# Antibody variants against a helix-turn-helix domain-containing protein

The starting design is an antibody Fv that sits over a helix and adjoining loop of its target, a helix-turn-helix domain-containing protein. All structures and binding outcomes here are predicted, not measured.

Target: MPRFLTLADVAEQLQISAAACYGLVHSGELPAFQIGGRGQWRVDAAKFDQFIEDRHAAARAMLAAENSSERSV

Starting design: VH: QVQLVQSGAEVKKPGASVKVSCKASGYTFTFYAIHWVRQAPGQGLEWMGYINIYDGDTKYNEKFRGKATMTSDTSASTAYMELSSLRSDDTAVYYCARVTFSGGLKFYWGQGTTVTVSS VL: DIVMTQSPSTLSASVGDRVTITCKASQDISSFLAWYQQKPGKAPKLLISDATTLESGVPSRFSGSGSGTEFTLTISSLQPDDFATYFCQQWFSHPFTFGQGTKLEIK

Predicted complex (target, then binder):
Amino acid sequence: MPRFLTLADVAEQLQISAAACYGLVHSGELPAFQIGGRGQWRVDAAKFDQFIEDRHAAARAMLAAENSSERSV
Amino acid sequence: QVQLVQSGAEVKKPGASVKVSCKASGYTFTFYAIHWVRQAPGQGLEWMGYINIYDGDTKYNEKFRGKATMTSDTSASTAYMELSSLRSDDTAVYYCARVTFSGGLKFYWGQGTTVTVSS
Amino acid sequence: DIVMTQSPSTLSASVGDRVTITCKASQDISSFLAWYQQKPGKAPKLLISDATTLESGVPSRFSGSGSGTEFTLTISSLQPDDFATYFCQQWFSHPFTFGQGTKLEIK
Repeated sequence: MPRFLTLADVAEQLQISAAACYGLVHSGELPAFQIGGRGQWRVDAAKFDQFIEDRHAAARAMLAAENSSERSV
Repeated sequence: QVQLVQSGAEVKKPGASVKVSCKASGYTFTFYAIHWVRQAPGQGLEWMGYINIYDGDTKYNEKFRGKATMTSDTSASTAYMELSSLRSDDTAVYYCARVTFSGGLKFYWGQGTTVTVSS
Repeated sequence: DIVMTQSPSTLSASVGDRVTITCKASQDISSFLAWYQQKPGKAPKLLISDATTLESGVPSRFSGSGSGTEFTLTISSLQPDDFATYFCQQWFSHPFTFGQGTKLEIK
């Protein structure tokens, strides 16, 4: 398993467009860096895994909070 | 809701430094970068760079390398920008923004901090 | 750096007019362009996020068009609330750069 992912690898794993992946990198949401003279992007696989895990944890927390507040009487 | 509240206006003399704060609320602070943008009086906007709150990495517009230093304190949900060796042409409103991608880049702006440099 | 050139710098118009603001990029930026409205003393407000995508809550009289190097913002029927300064911004590459602005004034 490579330590660094290309944006194509990220887009495939997230099932998003190349443009959306590019946007995540340019906003600074997804930590990434450029290498070479052409500025090709690379994403550290560990940081990518943490990015995913953090979003899942936030989603679970939101669902738990909604279930508690939306209980029907 | 997403809210960024910046520190108050500053009046400084040339050669001094200033540190502007940007306190975030209404979202998970570590999920998004904080970008800084300046606007000189009667001028357009200039992107200064960002700090990635997750890992503390920074990306600077080359124009501001050595002028601006971006930092954060995750325990206080606050980003900072320090401007050093102030000159009169550093007089501007400085905005922080949370930037997210959602069909395009979306800036969630703070209210701005006016920094005035005059003797 | 990608240079964003807006025209005109100042535009005088009356309520009800159709106005068009042009933004040219110094290189191909695909559709990675945003349009902002700014009123005095306020932070910019996003109008168009991806050359043509109207942001939620923005009146439908605003529209964006173009791709590559030439982009336009159009207000189909000018309202009093629309007198402001308008900026384009590219997000194709760092550093992000803004046009110098178009001030839209009451004729």

Numbering is sequential along each chain, not by an antibody scheme. Heavy F101 and L105 rest on the target helix spanning A19 to S27, while light H94 and F96 meet target H26. Heavy A33, Y50 and N52 surround target G28 in the loop. Heavy F31, Y54 and D55 reach a second target helix, between K47 and A58.

## 1. Heavy F31V + heavy L105P

This variant gives a predicted affinity loss. Heavy F31 originally covers target D54, R55 and A58, and heavy L105 meets target G23 and S27. No reliable pose emerges, but valine offers less surface and proline may distort CDR-H3.

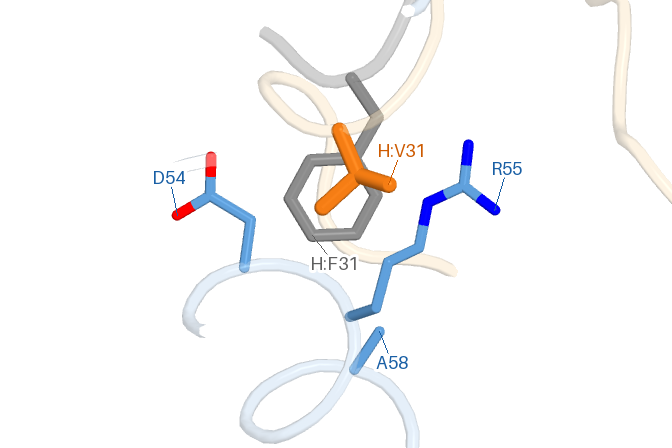
Heavy F31V beside target D54, R55 and A58, with the old side chain gray, the new one orange and target residues blue. In every panel, a dashed line is a polar contact in that particular model; the discussion ignores those that don't recur across predictions.

## 2. Heavy Y32F + heavy V99S

Following these mutations, the modelled complex is less stable. The variant cannot be placed with confidence. It removes a hydroxyl near target E29 and nonpolar bulk against target S27, and either could matter.

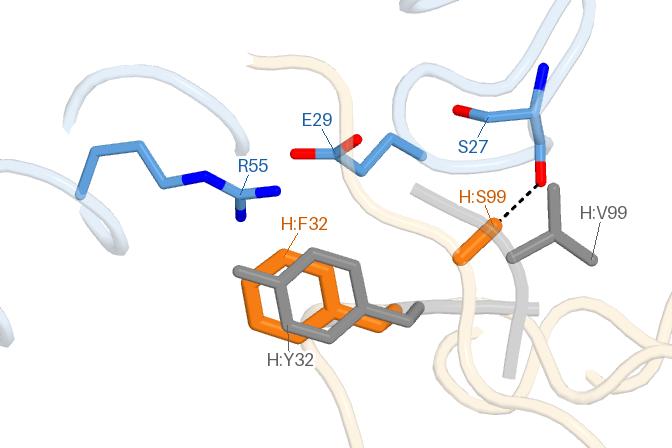
Heavy V99S + Y32F with target S27, E29 and R55.

## 3. Heavy F31L + heavy Y54Q

Computed against the baseline, this pair is strongly positive for binding and is carried forward. Heavy L31 keeps the packing on target D54 and R55 and the backbone hydrogen bond to R55, but leaves A58. Heavy Q54 meets target Q50, as tyrosine did. Smaller, flexible side chains may suit this helix, although the contacts do not explain the gain.

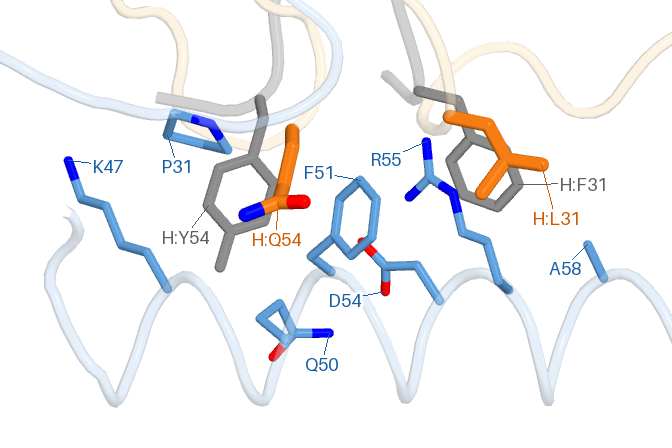
Heavy F31L + Y54Q with target Q50, D54, R55 and A58.

## 4. Heavy F101A + light S93D

The variant shows a large loss of predicted affinity. Heavy A101 retains target G23 and L24 but no longer reaches A20, while light position 93 only grazes target H26 before and after. The pose shifts, and a backbone hydrogen bond from light F92 to target H26 disappears. Either mutation could be responsible.

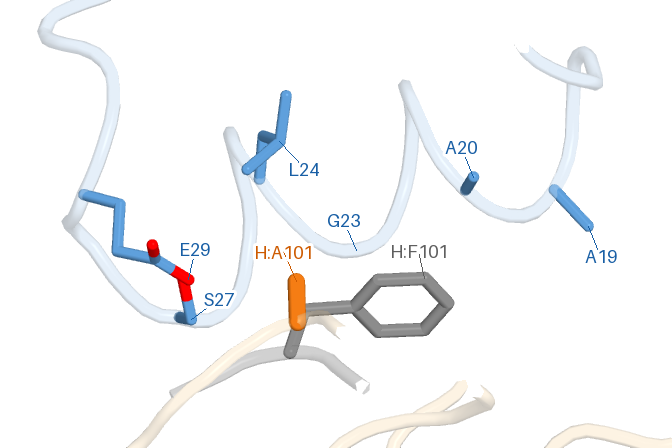
Heavy F101A with target A20, G23, L24 and E29.

## 5. Heavy Y32F + heavy V99L

With these mutations, the predicted complex is much less stable. The two positions still touch target E29 and S27, respectively. Heavy T100 gains a hydrogen bond to target E29, but heavy F101 loses target L24, suggesting that the larger leucine may displace CDR-H3.

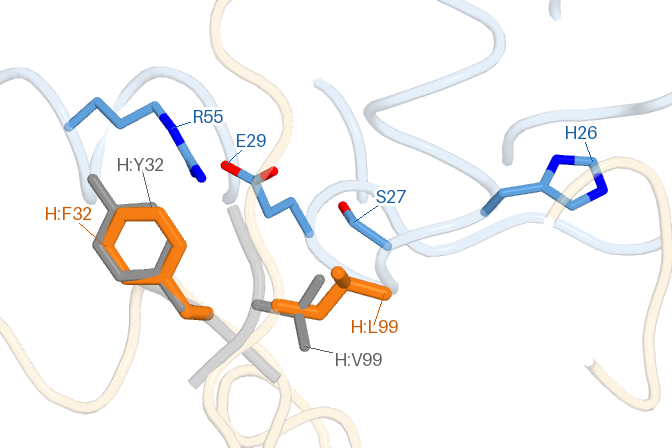
Heavy V99L + Y32F with target H26, S27 and E29.

## 6. Heavy L31F + light H94L

Relative to the baseline, the computed effect on binding is negative. Heavy F31 regains target A58, whereas light L94 cannot form histidine's side-chain hydrogen bond to the target H26 backbone. That loss may outweigh new contacts, including those of heavy K59 with target A32 and W41.

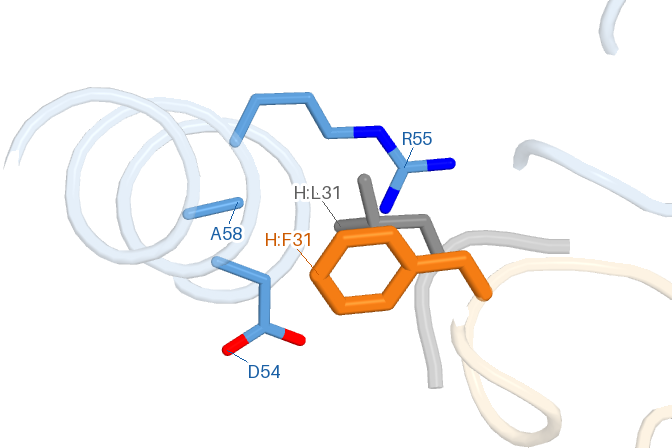
Heavy L31F with target D54, R55 and A58.

## 7. Heavy Q54Y + heavy F101A

Predicted affinity falls sharply in this variant. Heavy Y54 adds a hydrogen bond to target Q50 and packing against target D54, while heavy A101 gives up target A20. Heavy L105 also gains target G23 and H26, so the contacts alone do not account for the drop.

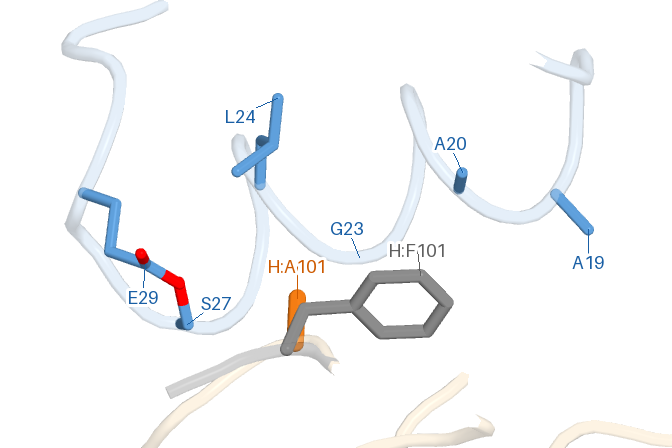
Heavy F101A with target A20, G23, L24 and E29.

## 8. Heavy Y50T + heavy F101I

After these mutations, the modelled complex is far less stable, and its pose is uncertain. In the baseline, heavy Y50 covers target G28 and heavy F101 covers target A20, G23 and L24. Beta-branched side chains may fit these surfaces less well than flat rings.

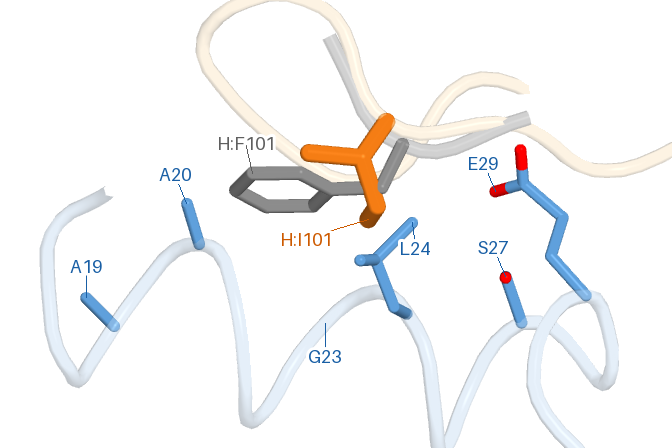
Heavy F101I with target A20, G23 and L24.

## 9. Heavy A33L + light F32W

Compared with the baseline, this pair is strongly negative for predicted binding. Both mutations enlarge a contact residue: heavy A33 lies against target G28, and light F32 against target Y22. Crowding is plausible, though there is no dependable pose to confirm it.

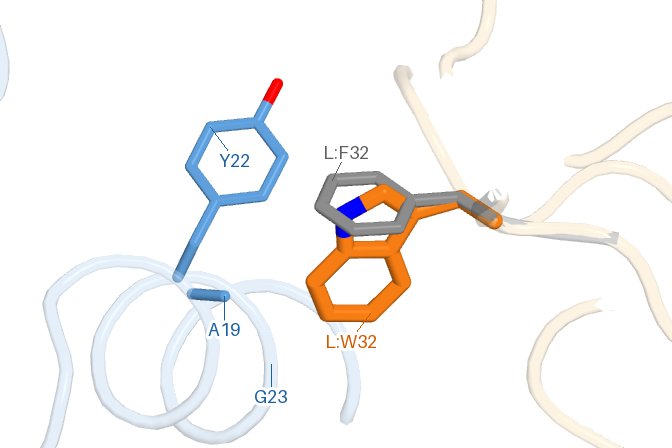
Light F32W, overlaid on the earlier design's pose, with target A19, Y22 and G23.

## 10. Heavy F101D + light H94L

This variant brings a large predicted affinity loss, with no reliable placement. Aspartate would put a charge where phenylalanine covers nonpolar target A20 and L24. Leucine again removes the group that bonds to the target H26 backbone.

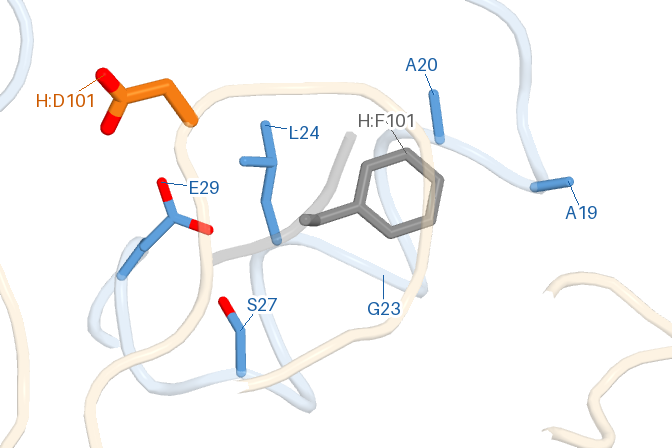
Heavy F101D, overlaid on the earlier design's pose, with target A20, G23 and L24.

## 11. Heavy Q54H + light W91Y

Following these mutations, the complex is predicted to be much less stable. Heavy H54 keeps target Q50 and adds a hydrogen bond to target D54. Light W91 brushes target G23 and H26, whereas tyrosine brushes only H26. These small differences leave the loss unexplained.

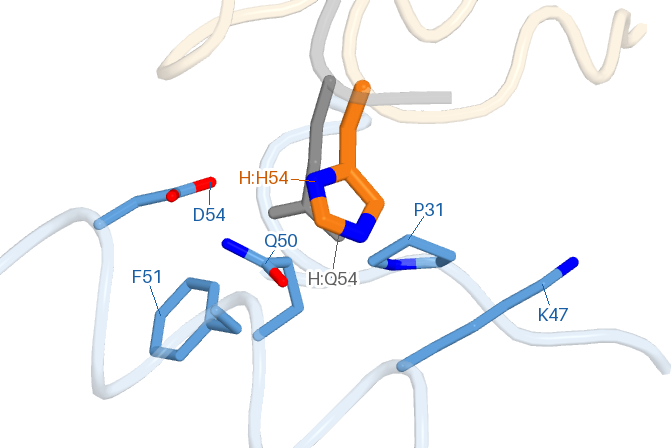
Heavy Q54H with target K47, Q50 and D54.

## 12. Heavy N52R + heavy F101A

Computed against the baseline, the outcome is positive for binding, and both mutations are carried forward. Heavy R52 preserves the hydrogen bond to the target G28 backbone and adds packing on target P31. Heavy A101 loses target A20 but keeps G23, L24 and its backbone bond to E29.

Elsewhere, heavy L105 gains target G23 and H26, heavy Q54 leaves target Q50, and the salt bridge from heavy D55 to target K47 breaks. Since heavy F101A also appears in two losing variants, arginine's longer reach may supply the benefit, but neither mutation is tested alone.

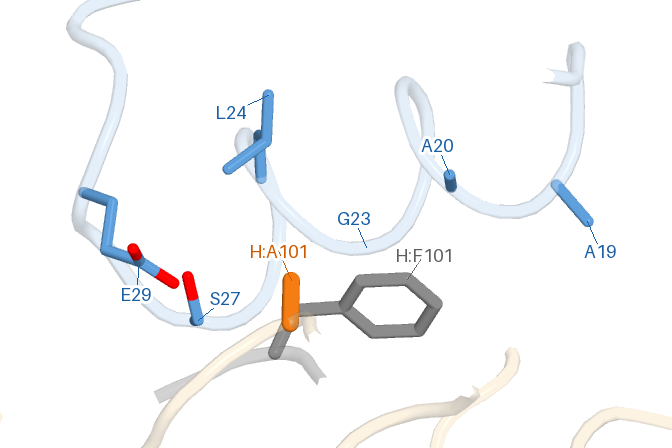
Heavy F101A with target A20, G23, L24 and E29.

## 13. Heavy L31Y + light W91Y

The variant has much lower predicted affinity than the new baseline. Heavy Y31 adds a hydrogen bond to the target D54 backbone but stops packing against target R55, and heavy T28 loses target A58. Light Y91 skims only target Y22, where tryptophan also skimmed A19, G23 and H26. Those glancing contacts may matter collectively.

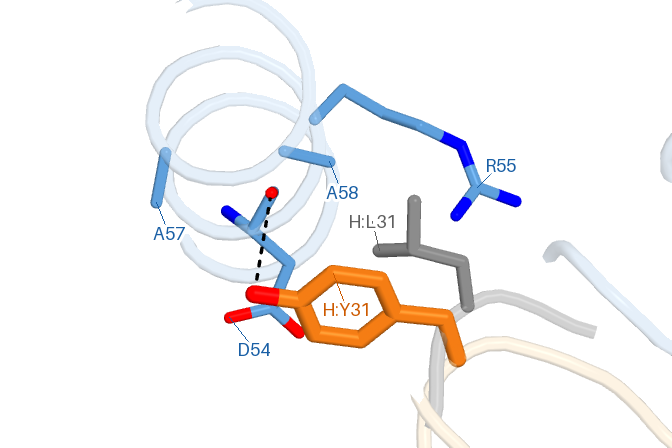
Heavy L31Y with target D54, R55 and A58.

## 14. Heavy L31F + heavy A101D

With this pair, the modelled complex is far less stable. Heavy F31 matches leucine's contacts, but heavy D101 has no lasting hold on the target. The pose moves, and heavy L105 loses target G23 and H26. The cost of burying a carboxylate near target L24 and acidic E29 is a likely contributor.

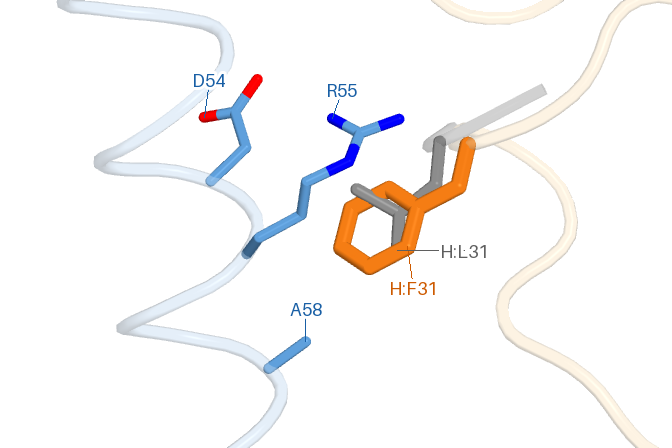
Heavy L31F with target D54, R55 and A58.

## 15. Light H94N + light F96Q

Against the baseline, the computed result is strongly negative for binding. Both amides only graze target H26, losing the rings' packing and the hydrogen bond to its backbone. Heavy A101 also lets go of target G23, L24 and E29, suggesting that these light-chain rings help seat the wider interface.

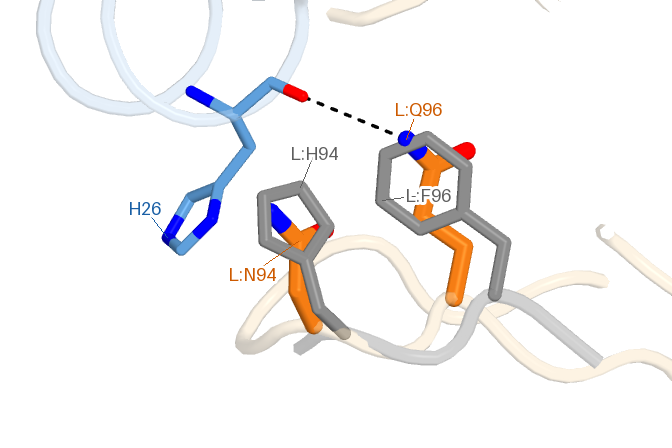
Light H94N + F96Q with target H26.

## 16. Heavy L31F + heavy A33I

This variant gives a steep loss in predicted affinity and no trustworthy pose. Phenylalanine replaces the leucine lying against target D54, R55 and A58. Isoleucine adds bulk where heavy A33 meets target G28, possibly blocking a close approach to the loop.

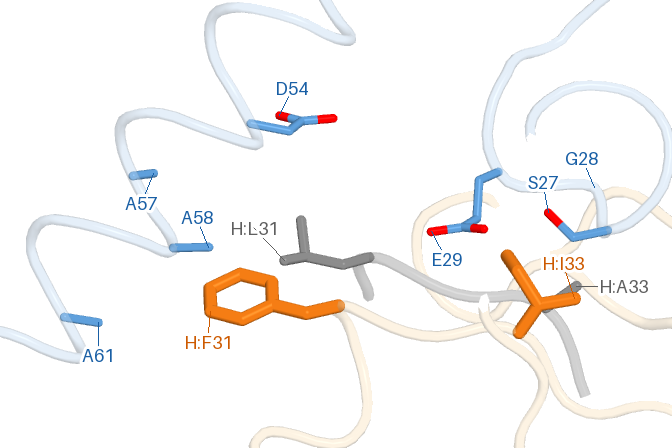
Heavy L31F + A33I with target G28, D54 and A58.

## What the target wants from a binder

Variant 12 is the best design overall. It carries heavy F31L + N52R + Y54Q + F101A and is predicted to bind far better than the start, with a confidently modelled interface.

Final design: VH: QVQLVQSGAEVKKPGASVKVSCKASGYTFTLYAIHWVRQAPGQGLEWMGYIRIQDGDTKYNEKFRGKATMTSDTSASTAYMELSSLRSDDTAVYYCARVTASGGLKFYWGQGTTVTVSS VL: DIVMTQSPSTLSASVGDRVTITCKASQDISSFLAWYQQKPGKAPKLLISDATTLESGVPSRFSGSGSGTEFTLTISSLQPDDFATYFCQQWFSHPFTFGQGTKLEIK

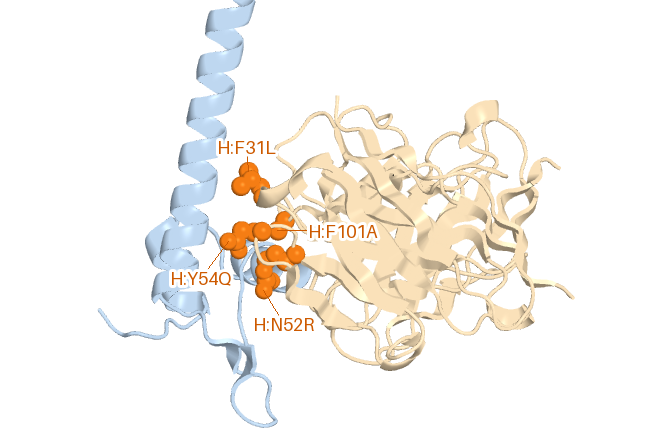
The whole final complex, with the target pale blue, the binder pale orange and side chains that differ from the start as orange spheres.

Because mutations come in pairs, preferences at single positions are inferences. The predictions favor a close fit around target H26 to G28, with backbone hydrogen bonds supplied by light H94, heavy H35 and heavy R52. They favor retaining rings at light 91, light 96 and heavy 50, a small residue at heavy 33, and valine at heavy 99.

Along the helices, the predictions favor leucine at heavy 31, paired with glutamine at heavy 54, and nonpolar residues at heavy 101 and 105. Alanine at heavy 101 accompanies a gain only alongside heavy R52.

The predictions argue against aspartate at heavy 101, extra bulk at heavy 33, aromatic replacements at heavy 31, and removing the light-chain rings around target H26. An added hydrogen bond to the second helix does not by itself signal better predicted binding.